# Minibinder design against a Cyanophyceae acetyltransferase

Target acetyltransferase: MTFVLMERLIGVFGSGGFGREVMPLISQGCSSSPQMQVSVRTVFVVDDATCATEVNGCEQMSFDNFCLSPAQSKAIVISVGDGKLRQAIYNRVVERDIPLLSVKALNSVQLQAVEIGEGSILCPYTTITSNVKIGKCFHANLYSYVAHDCIIGDFVTFAPGVKCNGNILVEDDVYVGTGAIIKQGKKGRPIVIGRGSKIEAGSYVTRSVEPGVTVFGNPAVKLTLSSLRKKRSAE

Starting binder: MSYLEKIKAAFKELGKASPELFREVYKFMSAEQDRIFANIDNDDDDEQEDYNYLVLDMVDEMDELIDENPELE

This is the structural model for those sequences.
Amino acid sequence: MTFVLMERLIGVFGSGGFGREVMPLISQGCSSSPQMQVSVRTVFVVDDATCATEVNGCEQMSFDNFCLSPAQSKAIVISVGDGKLRQAIYNRVVERDIPLLSVKALNSVQLQAVEIGEGSILCPYTTITSNVKIGKCFHANLYSYVAHDCIIGDFVTFAPGVKCNGNILVEDDVYVGTGAIIKQGKKGRPIVIGRGSKIEAGSYVTRSVEPGVTVFGNPAVKLTLSSLRKKRSAE
Amino acid sequence: MSYLEKIKAAFKELGKASPELFREVYKFMSAEQDRIFANIDNDDDDEQEDYNYLVLDMVDEMDELIDENPELE
Repeated sequence: MTFVLMERLIGVFGSGGFGREVMPLISQGCSSSPQMQVSVRTVFVVDDATCATEVNGCEQMSFDNFCLSPAQSKAIVISVGDGKLRQAIYNRVVERDIPLLSVKALNSVQLQAVEIGEGSILCPYTTITSNVKIGKCFHANLYSYVAHDCIIGDFVTFAPGVKCNGNILVEDDVYVGTGAIIKQGKKGRPIVIGRGSKIEAGSYVTRSVEPGVTVFGNPAVKLTLSSLRKKRSAE
Repeated sequence: MSYLEKIKAAFKELGKASPELFREVYKFMSAEQDRIFANIDNDDDDEQEDYNYLVLDMVDEMDELIDENPELE
């Protein structure tokens, strides 16, 4: 007896801690159905799988082998937290004509008038409210939110517990650290988090951040040796 | 020359001309920063907000200059 199944092969690129957190989210949303003649196979994807062929009971394969697989449908979600590395991987995935998978946890909340680019990961207990535009390969980790009238660029990373309040522009390649809060901007005067900047964990950001700058603290200031010493003295 | 570059250049020249005056200005601007931070959640009008942002930008650039020339501290 020969079964003809439509195989869907889903890859989680990266098998580090975050990749291992993302994998179950896919399994909860996708399952094989013999009745529908669909076989769903979910694997980790790395550049060199010779060290380990399995992670958490899931197959791990090289990206080259993933690309050569004869599956009728393929997609990849990129779980790499570093935005620059994620962009490099994104470019390789697109070059091989593999679609990006967007992953949304079952209990993630998305309200109204929201546009999200390909390859997003919305972890459990995340919320995106109203009138929000988000670029490619956005990561919202556990308990993070994006409030009304925000614009989020490409390859932006929110660590767990980020509070991105209303009227904020987060430009490309920004990293927002664990538990950081970005104060609500004003209509017509958004708070702008400049391209490639970094908001350190636990920061309270109350004004715009210039491109490429790292800020820290509550309230946040530019990270320098002087400001770090001043922060320590005040503690 | 950008806004921030102009601020940094002005304080750099101040530091060259008089490190002592640089330190006095820095002390005053740091006290202003502390006052702003103590009132950070106030509902300031746009003029007050613009002033506050200017002060914070000045302190940021002076901090950077101190990193580059520690004798200014």

All structures and outcomes here are computed predictions, not laboratory measurements.

## Step 1: I40→W + L56→Y + E64→R

The binder's loop residue I40 packs against target T206 and P219, and its backbone hydrogen-bonds to target K183. In binder helix 3, L56 rests on target R207 and E64 pairs with target K222. The variant is predicted to perform far worse than the parent sequence, with no reliable pose. Added bulk or the charge reversal beside K222 could be responsible.

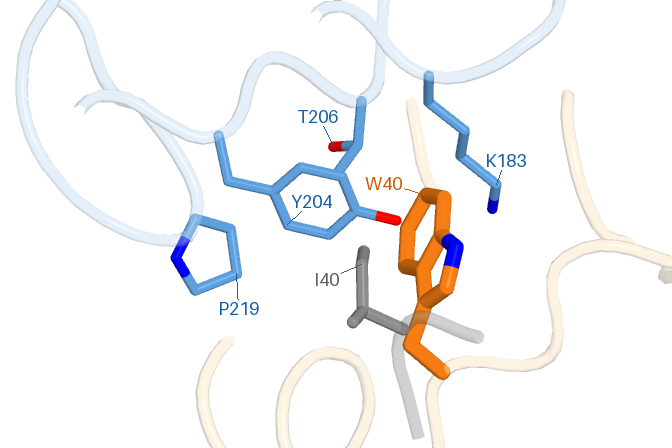
I40→W overlaid on the parent pose near target K183, Y204, T206 and P219, with the old side chain gray, the new one orange and target residues blue. Only one of the repeated predictions is pictured each time, with dashes for its possible hydrogen bonds; some don't hold up in repeat predictions, and the text doesn't count them.

## Step 2: Y53→D

In helix 3, Y53 lies against target R207 and hydrogen-bonds to the backbone of target T206. The predicted consequence is stronger binding, and this variant becomes the parent sequence. D53 only grazes target R189 and R207, but a negative charge probably suits the space between two arginines.

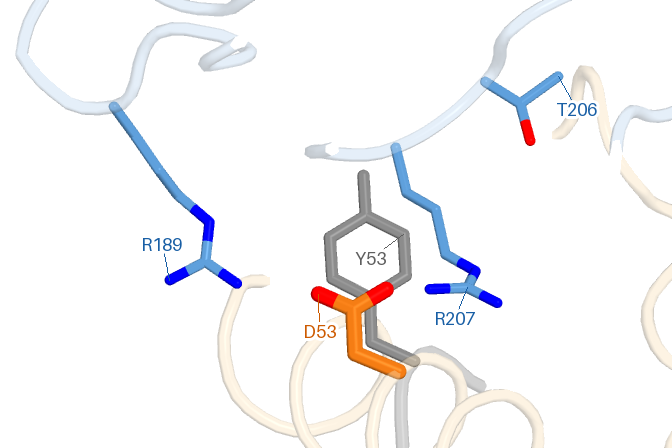
Y53→D with target R189, T206 and R207.

## Step 3: I40→Y

I40 sits against target T206 and P219, with a backbone bond to target K183. The mutation is expected to weaken the complex greatly. Y40 bonds to K183 and packs on target Y204 and T206, but leaves P219, while binder D41 loses its hydrogen bond to Y204. The ring may be too large for this loop site.

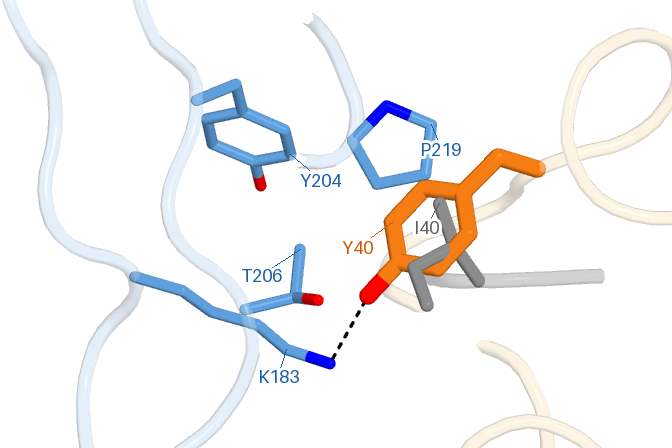
I40→Y with target K183, Y204, T206 and P219.

## Step 4: D60→L

D60, in helix 3, forms a salt bridge with target R207 and packs against target K222. The variant is modelled as far worse than the parent sequence and has no dependable pose. Leucine cannot pair with either basic side chain, so the lost charge is the likely cause.

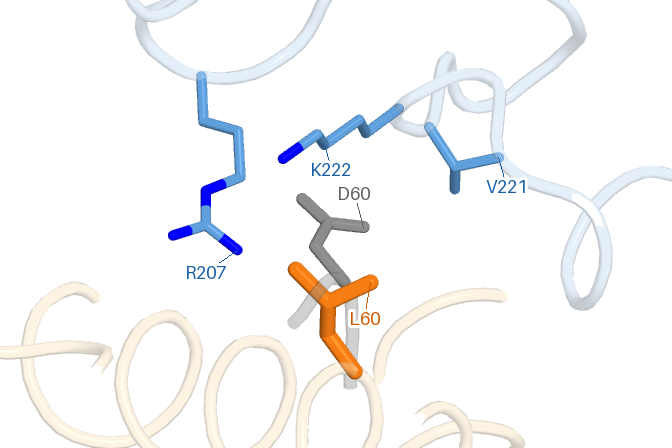
D60→L with target R207, V221 and K222.

## Step 5: F37→H + D41→E + D63→W

F37, in helix 2, packs on target P219 and V221, and loop residue D41 hydrogen-bonds to target Y204. D63, in helix 3, contacts target T224 and S226 and pairs with target K230. Predicted binding strengthens, and all three mutations join the parent sequence.

H37 keeps P219, E41 keeps Y204, and W63 spreads across target V221, T224, S226, S227 and K230. Binder S30 and D34 now engage K230, while binder Y26 loses its hydrogen bonds to the target. The broad tryptophan contact may help, though no variant tests it alone.

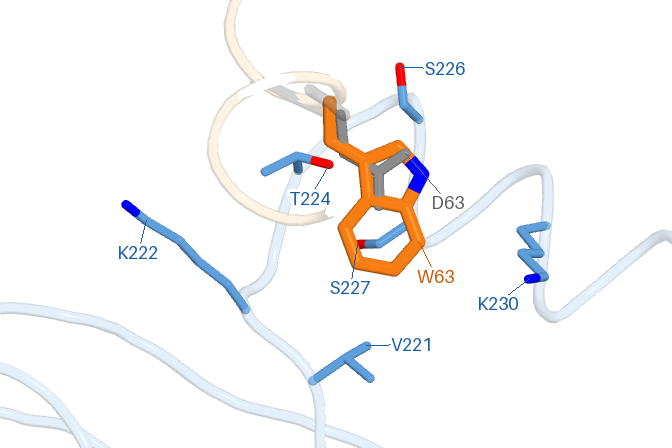
D63→W with target V221, K222, T224, S226, S227 and K230.

## Step 6: L56→D

L56 packs against target R207. This change is expected to leave the complex much weaker. D56 gains a salt bridge to R207, but binder D53 loses its own, and new bridges from binder D46 to target K186 and R189 do not compensate. With acids already around R207, leucine's nonpolar packing may be worth more than another charge.

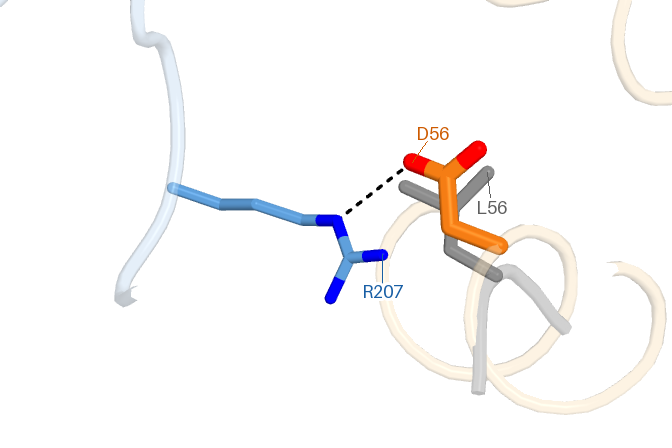
L56→D with target R207.

## Step 7: D53→E + E64→K + I66→K

In the current parent sequence, D53 bridges target R189 and R207, E64 pairs with target K222, and I66 brushes target S226 and R229. Computed performance falls far below the parent's, and no convincing pose emerges. Two new lysines facing a basic surface are plausible causes, although the longer acid at 53 may also contribute.

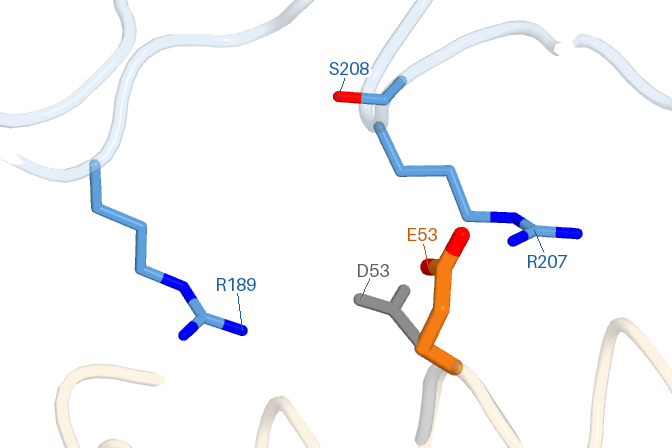
D53→E overlaid on the parent pose near target R189, R207 and S208.

## Step 8: D34→G + I66→E + D67→S

D34 pairs with target K230, and I66 lightly touches target S226 and R229. D67 hydrogen-bonds to the backbone of target L225 and S226. The predicted result is greatly weakened binding, without a trustworthy pose. Glycine gives up a salt bridge and may loosen helix 2, while serine may not replace aspartate's hydrogen bonds.

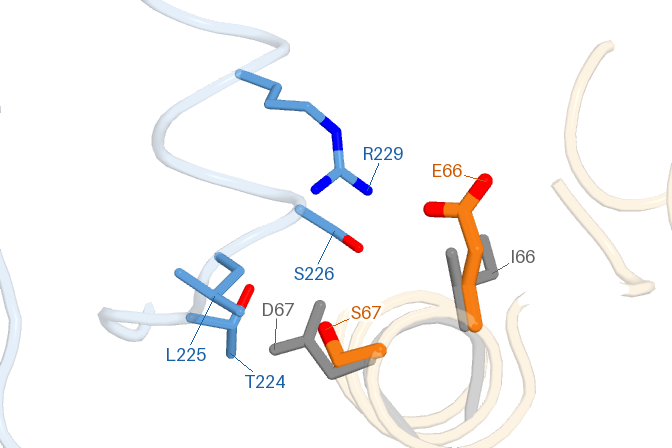
D67→S and I66→E overlaid on the parent pose near target T224, L225, S226 and R229.

## Step 9: L4→I + D60→E + N69→D

L4, in helix 1, packs on target E210. D60 pairs with target R207 and rests on target K222, while loop residue N69 has no lasting target contact. The set is expected to strengthen the complex and is carried into the parent sequence.

I4 keeps its contact and D69 stays free. E60 retains the R207 bridge and also hydrogen-bonds to the K222 backbone, while binder E61 gains a bridge to K222. Glutamate's longer reach may explain the gain, but the three mutations are not tested separately.

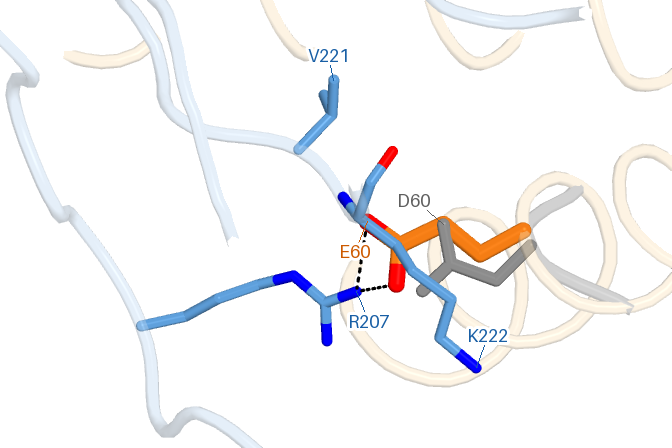
D60→E with target R207, V221 and K222.

## Step 10: E73→Q

The binder's last residue, E73, forms a salt bridge with target R229. The variant is predicted to perform about on par with the parent sequence, which stays unchanged. Q73 hardly reaches R229, suggesting that this terminal charge pair adds little.

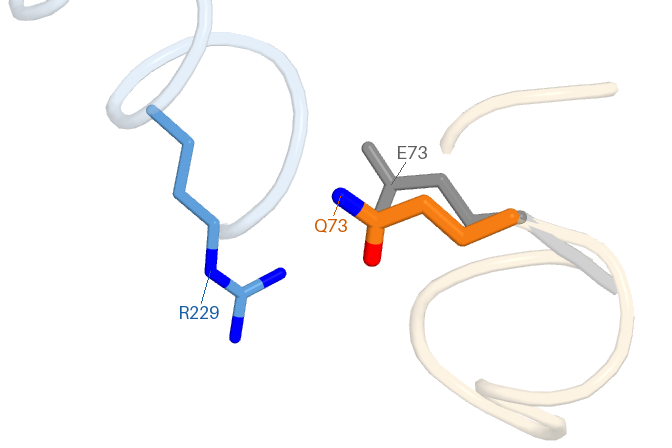
E73→Q with target R229.

## Step 11: D46→Q + D53→L + I66→M

D46 bridges target K186 and R189, D53 pairs with target R207, and I66 skims target S226 and R229. Modelled binding weakens sharply, and the binder cannot be placed with confidence. Removing two acids from the basic patch is the likeliest explanation.

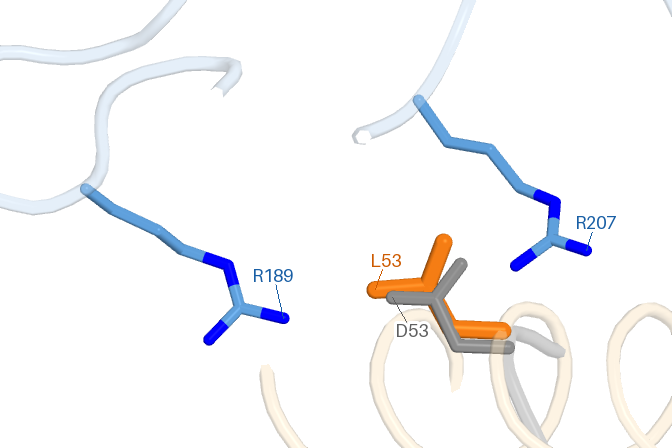
D53→L overlaid on the parent pose near target R189 and R207.

## Step 12: E61→H

E61, in helix 3, pairs with target K222 but also lies near the like-charged target E210. The mutation is expected to weaken the complex. H61 makes no stable target contact, and binder I4 and D46 lose contacts with target E210 and K186, respectively. The salt bridge apparently outweighs the nearby repulsion.

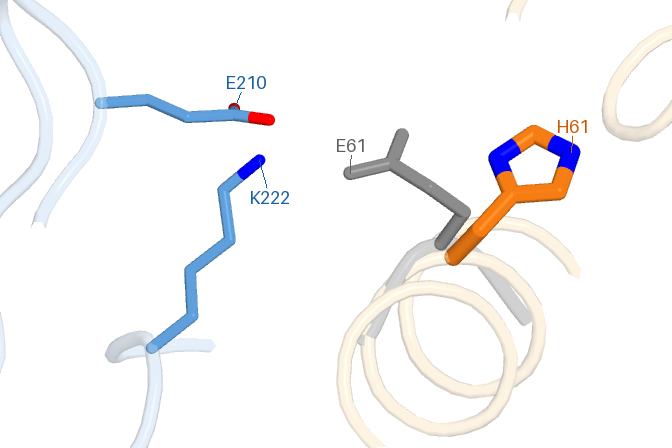
E61→H with target E210 and K222.

## Step 13: S30→Y + D34→W + L56→A

In helix 2, S30 hydrogen-bonds to target K230 and D34 forms a salt bridge with it. L56 packs on target R207. The variant is predicted to fare far worse than the parent sequence, with no reliable pose. Two large rings may crowd K230, and alanine offers R207 little to pack against.

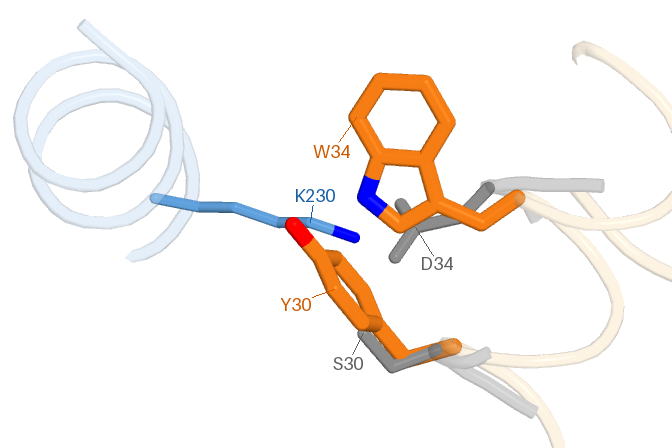
S30→Y and D34→W overlaid on the parent pose near target K230.

## Step 14: D53→K

D53 forms a salt bridge with target R207. The computed consequence is much weaker binding, and no credible pose is found. Lysine is probably repelled by target R189 and R207, consistent with the gain from aspartate in step 2.

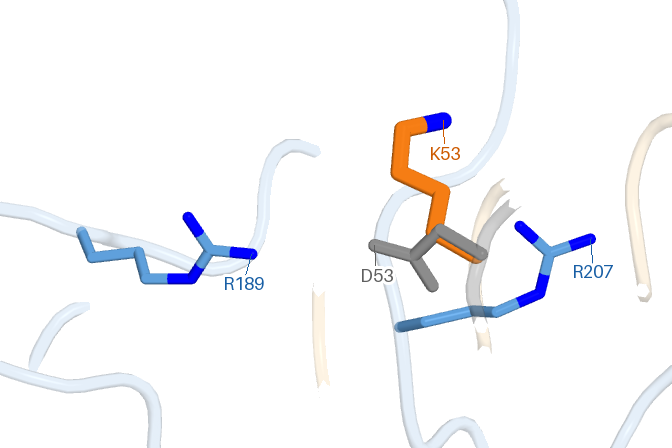
D53→K with target R189 and R207.

## Step 15: I40→L + D57→N + E61→K

I40 touches target K183 and T206, while D57 and E61 pair with target R207 and K222, respectively. Together, the mutations are expected to weaken the complex severely. L40 keeps the old contacts and adds target P219, but N57 makes only a hydrogen bond to R207. K61 pairs with target E210 while facing K222's like charge. The charge changes look more costly than the leucine, though none is isolated.

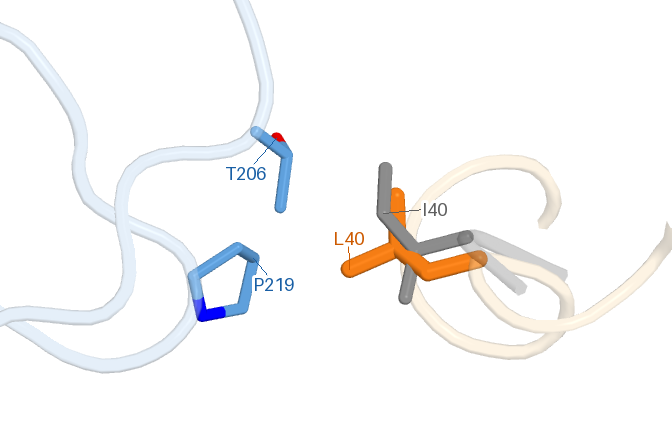
I40→L with target T206 and P219.

## Step 16: S30→W

S30 hydrogen-bonds to target K230. Predicted performance is far below that of the parent sequence. W30 packs on K230, but binder Q33 and D34 both lose their bonds to that lysine. A bulky ring seems to disrupt the polar cluster that holds it.

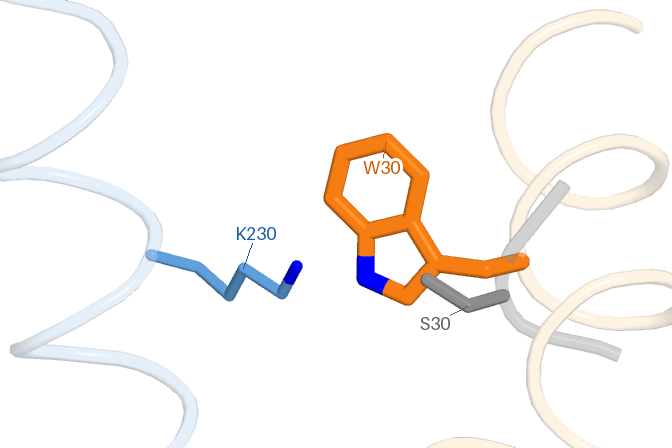
S30→W with target K230.

## Step 17: Q33→K + D57→V + I66→V

Q33 hydrogen-bonds to target K230, D57 pairs with target R207, and I66 grazes target S226 and R229. Predicted binding drops steeply, leaving no dependable pose. K33 may repel K230, and V57 cannot form a salt bridge. Position 66 never changes alone, so its role remains unclear.

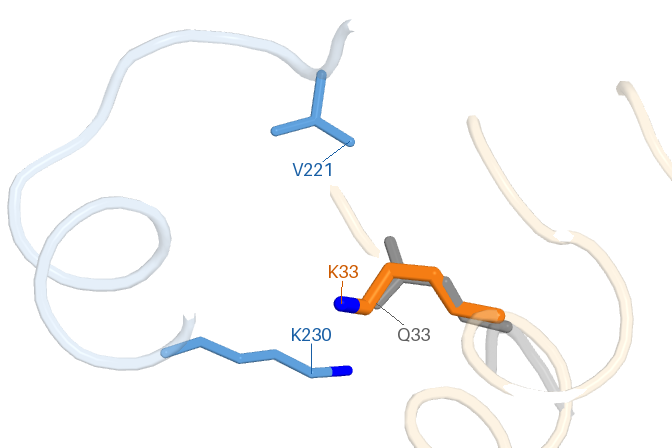
Q33→K overlaid on the parent pose near target V221 and K230.

## Step 18: S30→A + E49→R + E64→P

S30 bonds to target K230, E49 bridges target K186 and R189, and E64 pairs with target K222. These changes are expected to weaken the complex. A30 scarcely touches K230, R49 packs against K186 and R189 despite their like charge, and P64 contacts target T224 instead of K222. Lost polar bonds probably matter, and proline may also distort helix 3.

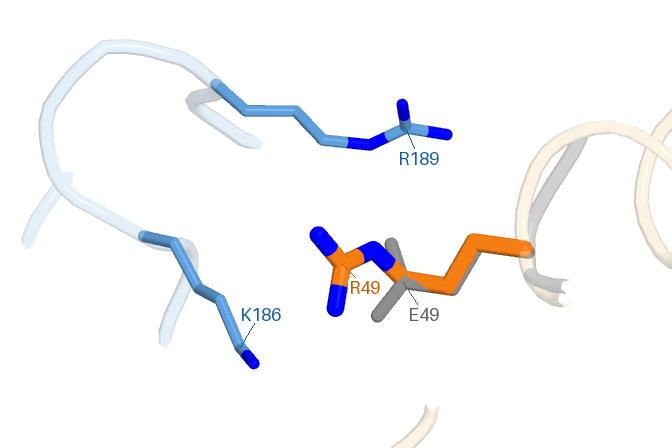
E49→R with target K186 and R189.

## Final design

The best design comes from step 9 and is predicted to bind far better than the start, with a confidently modelled interface. It carries L4→I + F37→H + D41→E + Y53→D + D60→E + D63→W + N69→D.

Final binder: MSYIEKIKAAFKELGKASPELFREVYKFMSAEQDRIHANIENDDDDEQEDYNDLVLDMVEEMWELIDEDPELE

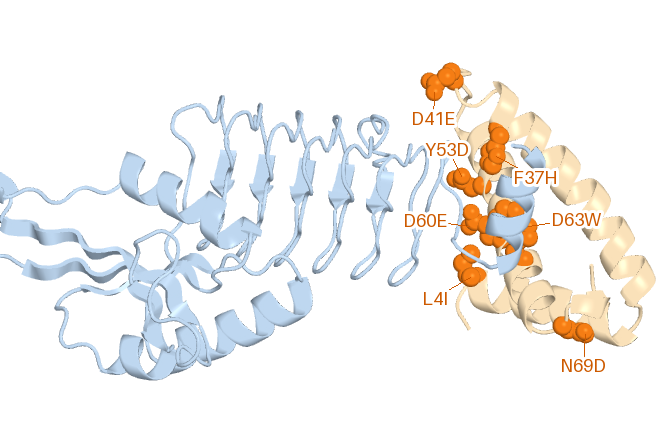
The whole final complex, with the target pale blue, the binder pale orange and side chains that differ from the start as orange spheres.

## What this target wants

The predictions favor an acidic face on binder helix 3. D46, E49 and D50 meet the target's K186/R189 patch; D53, D57 and E60 surround target R207; and E60, E61 and E64 engage target K222. Single mutations support acids at 53, 60 and 61 most directly, whereas the charge at 73 appears dispensable.

Between the charges, the predictions favor aliphatic packing from I40 on target T206 and from L56 on target R207. W63 covers target V221, T224, S226 and S227, and D67 bonds to the adjoining target backbone, though neither is tested alone. Target K230 appears best served by the polar side chains of binder S30, Q33 and D34.

The changes to avoid, by these predictions, are positive charges facing the basic patches, large rings at binder positions 30 and 40, and an extra acid in place of L56.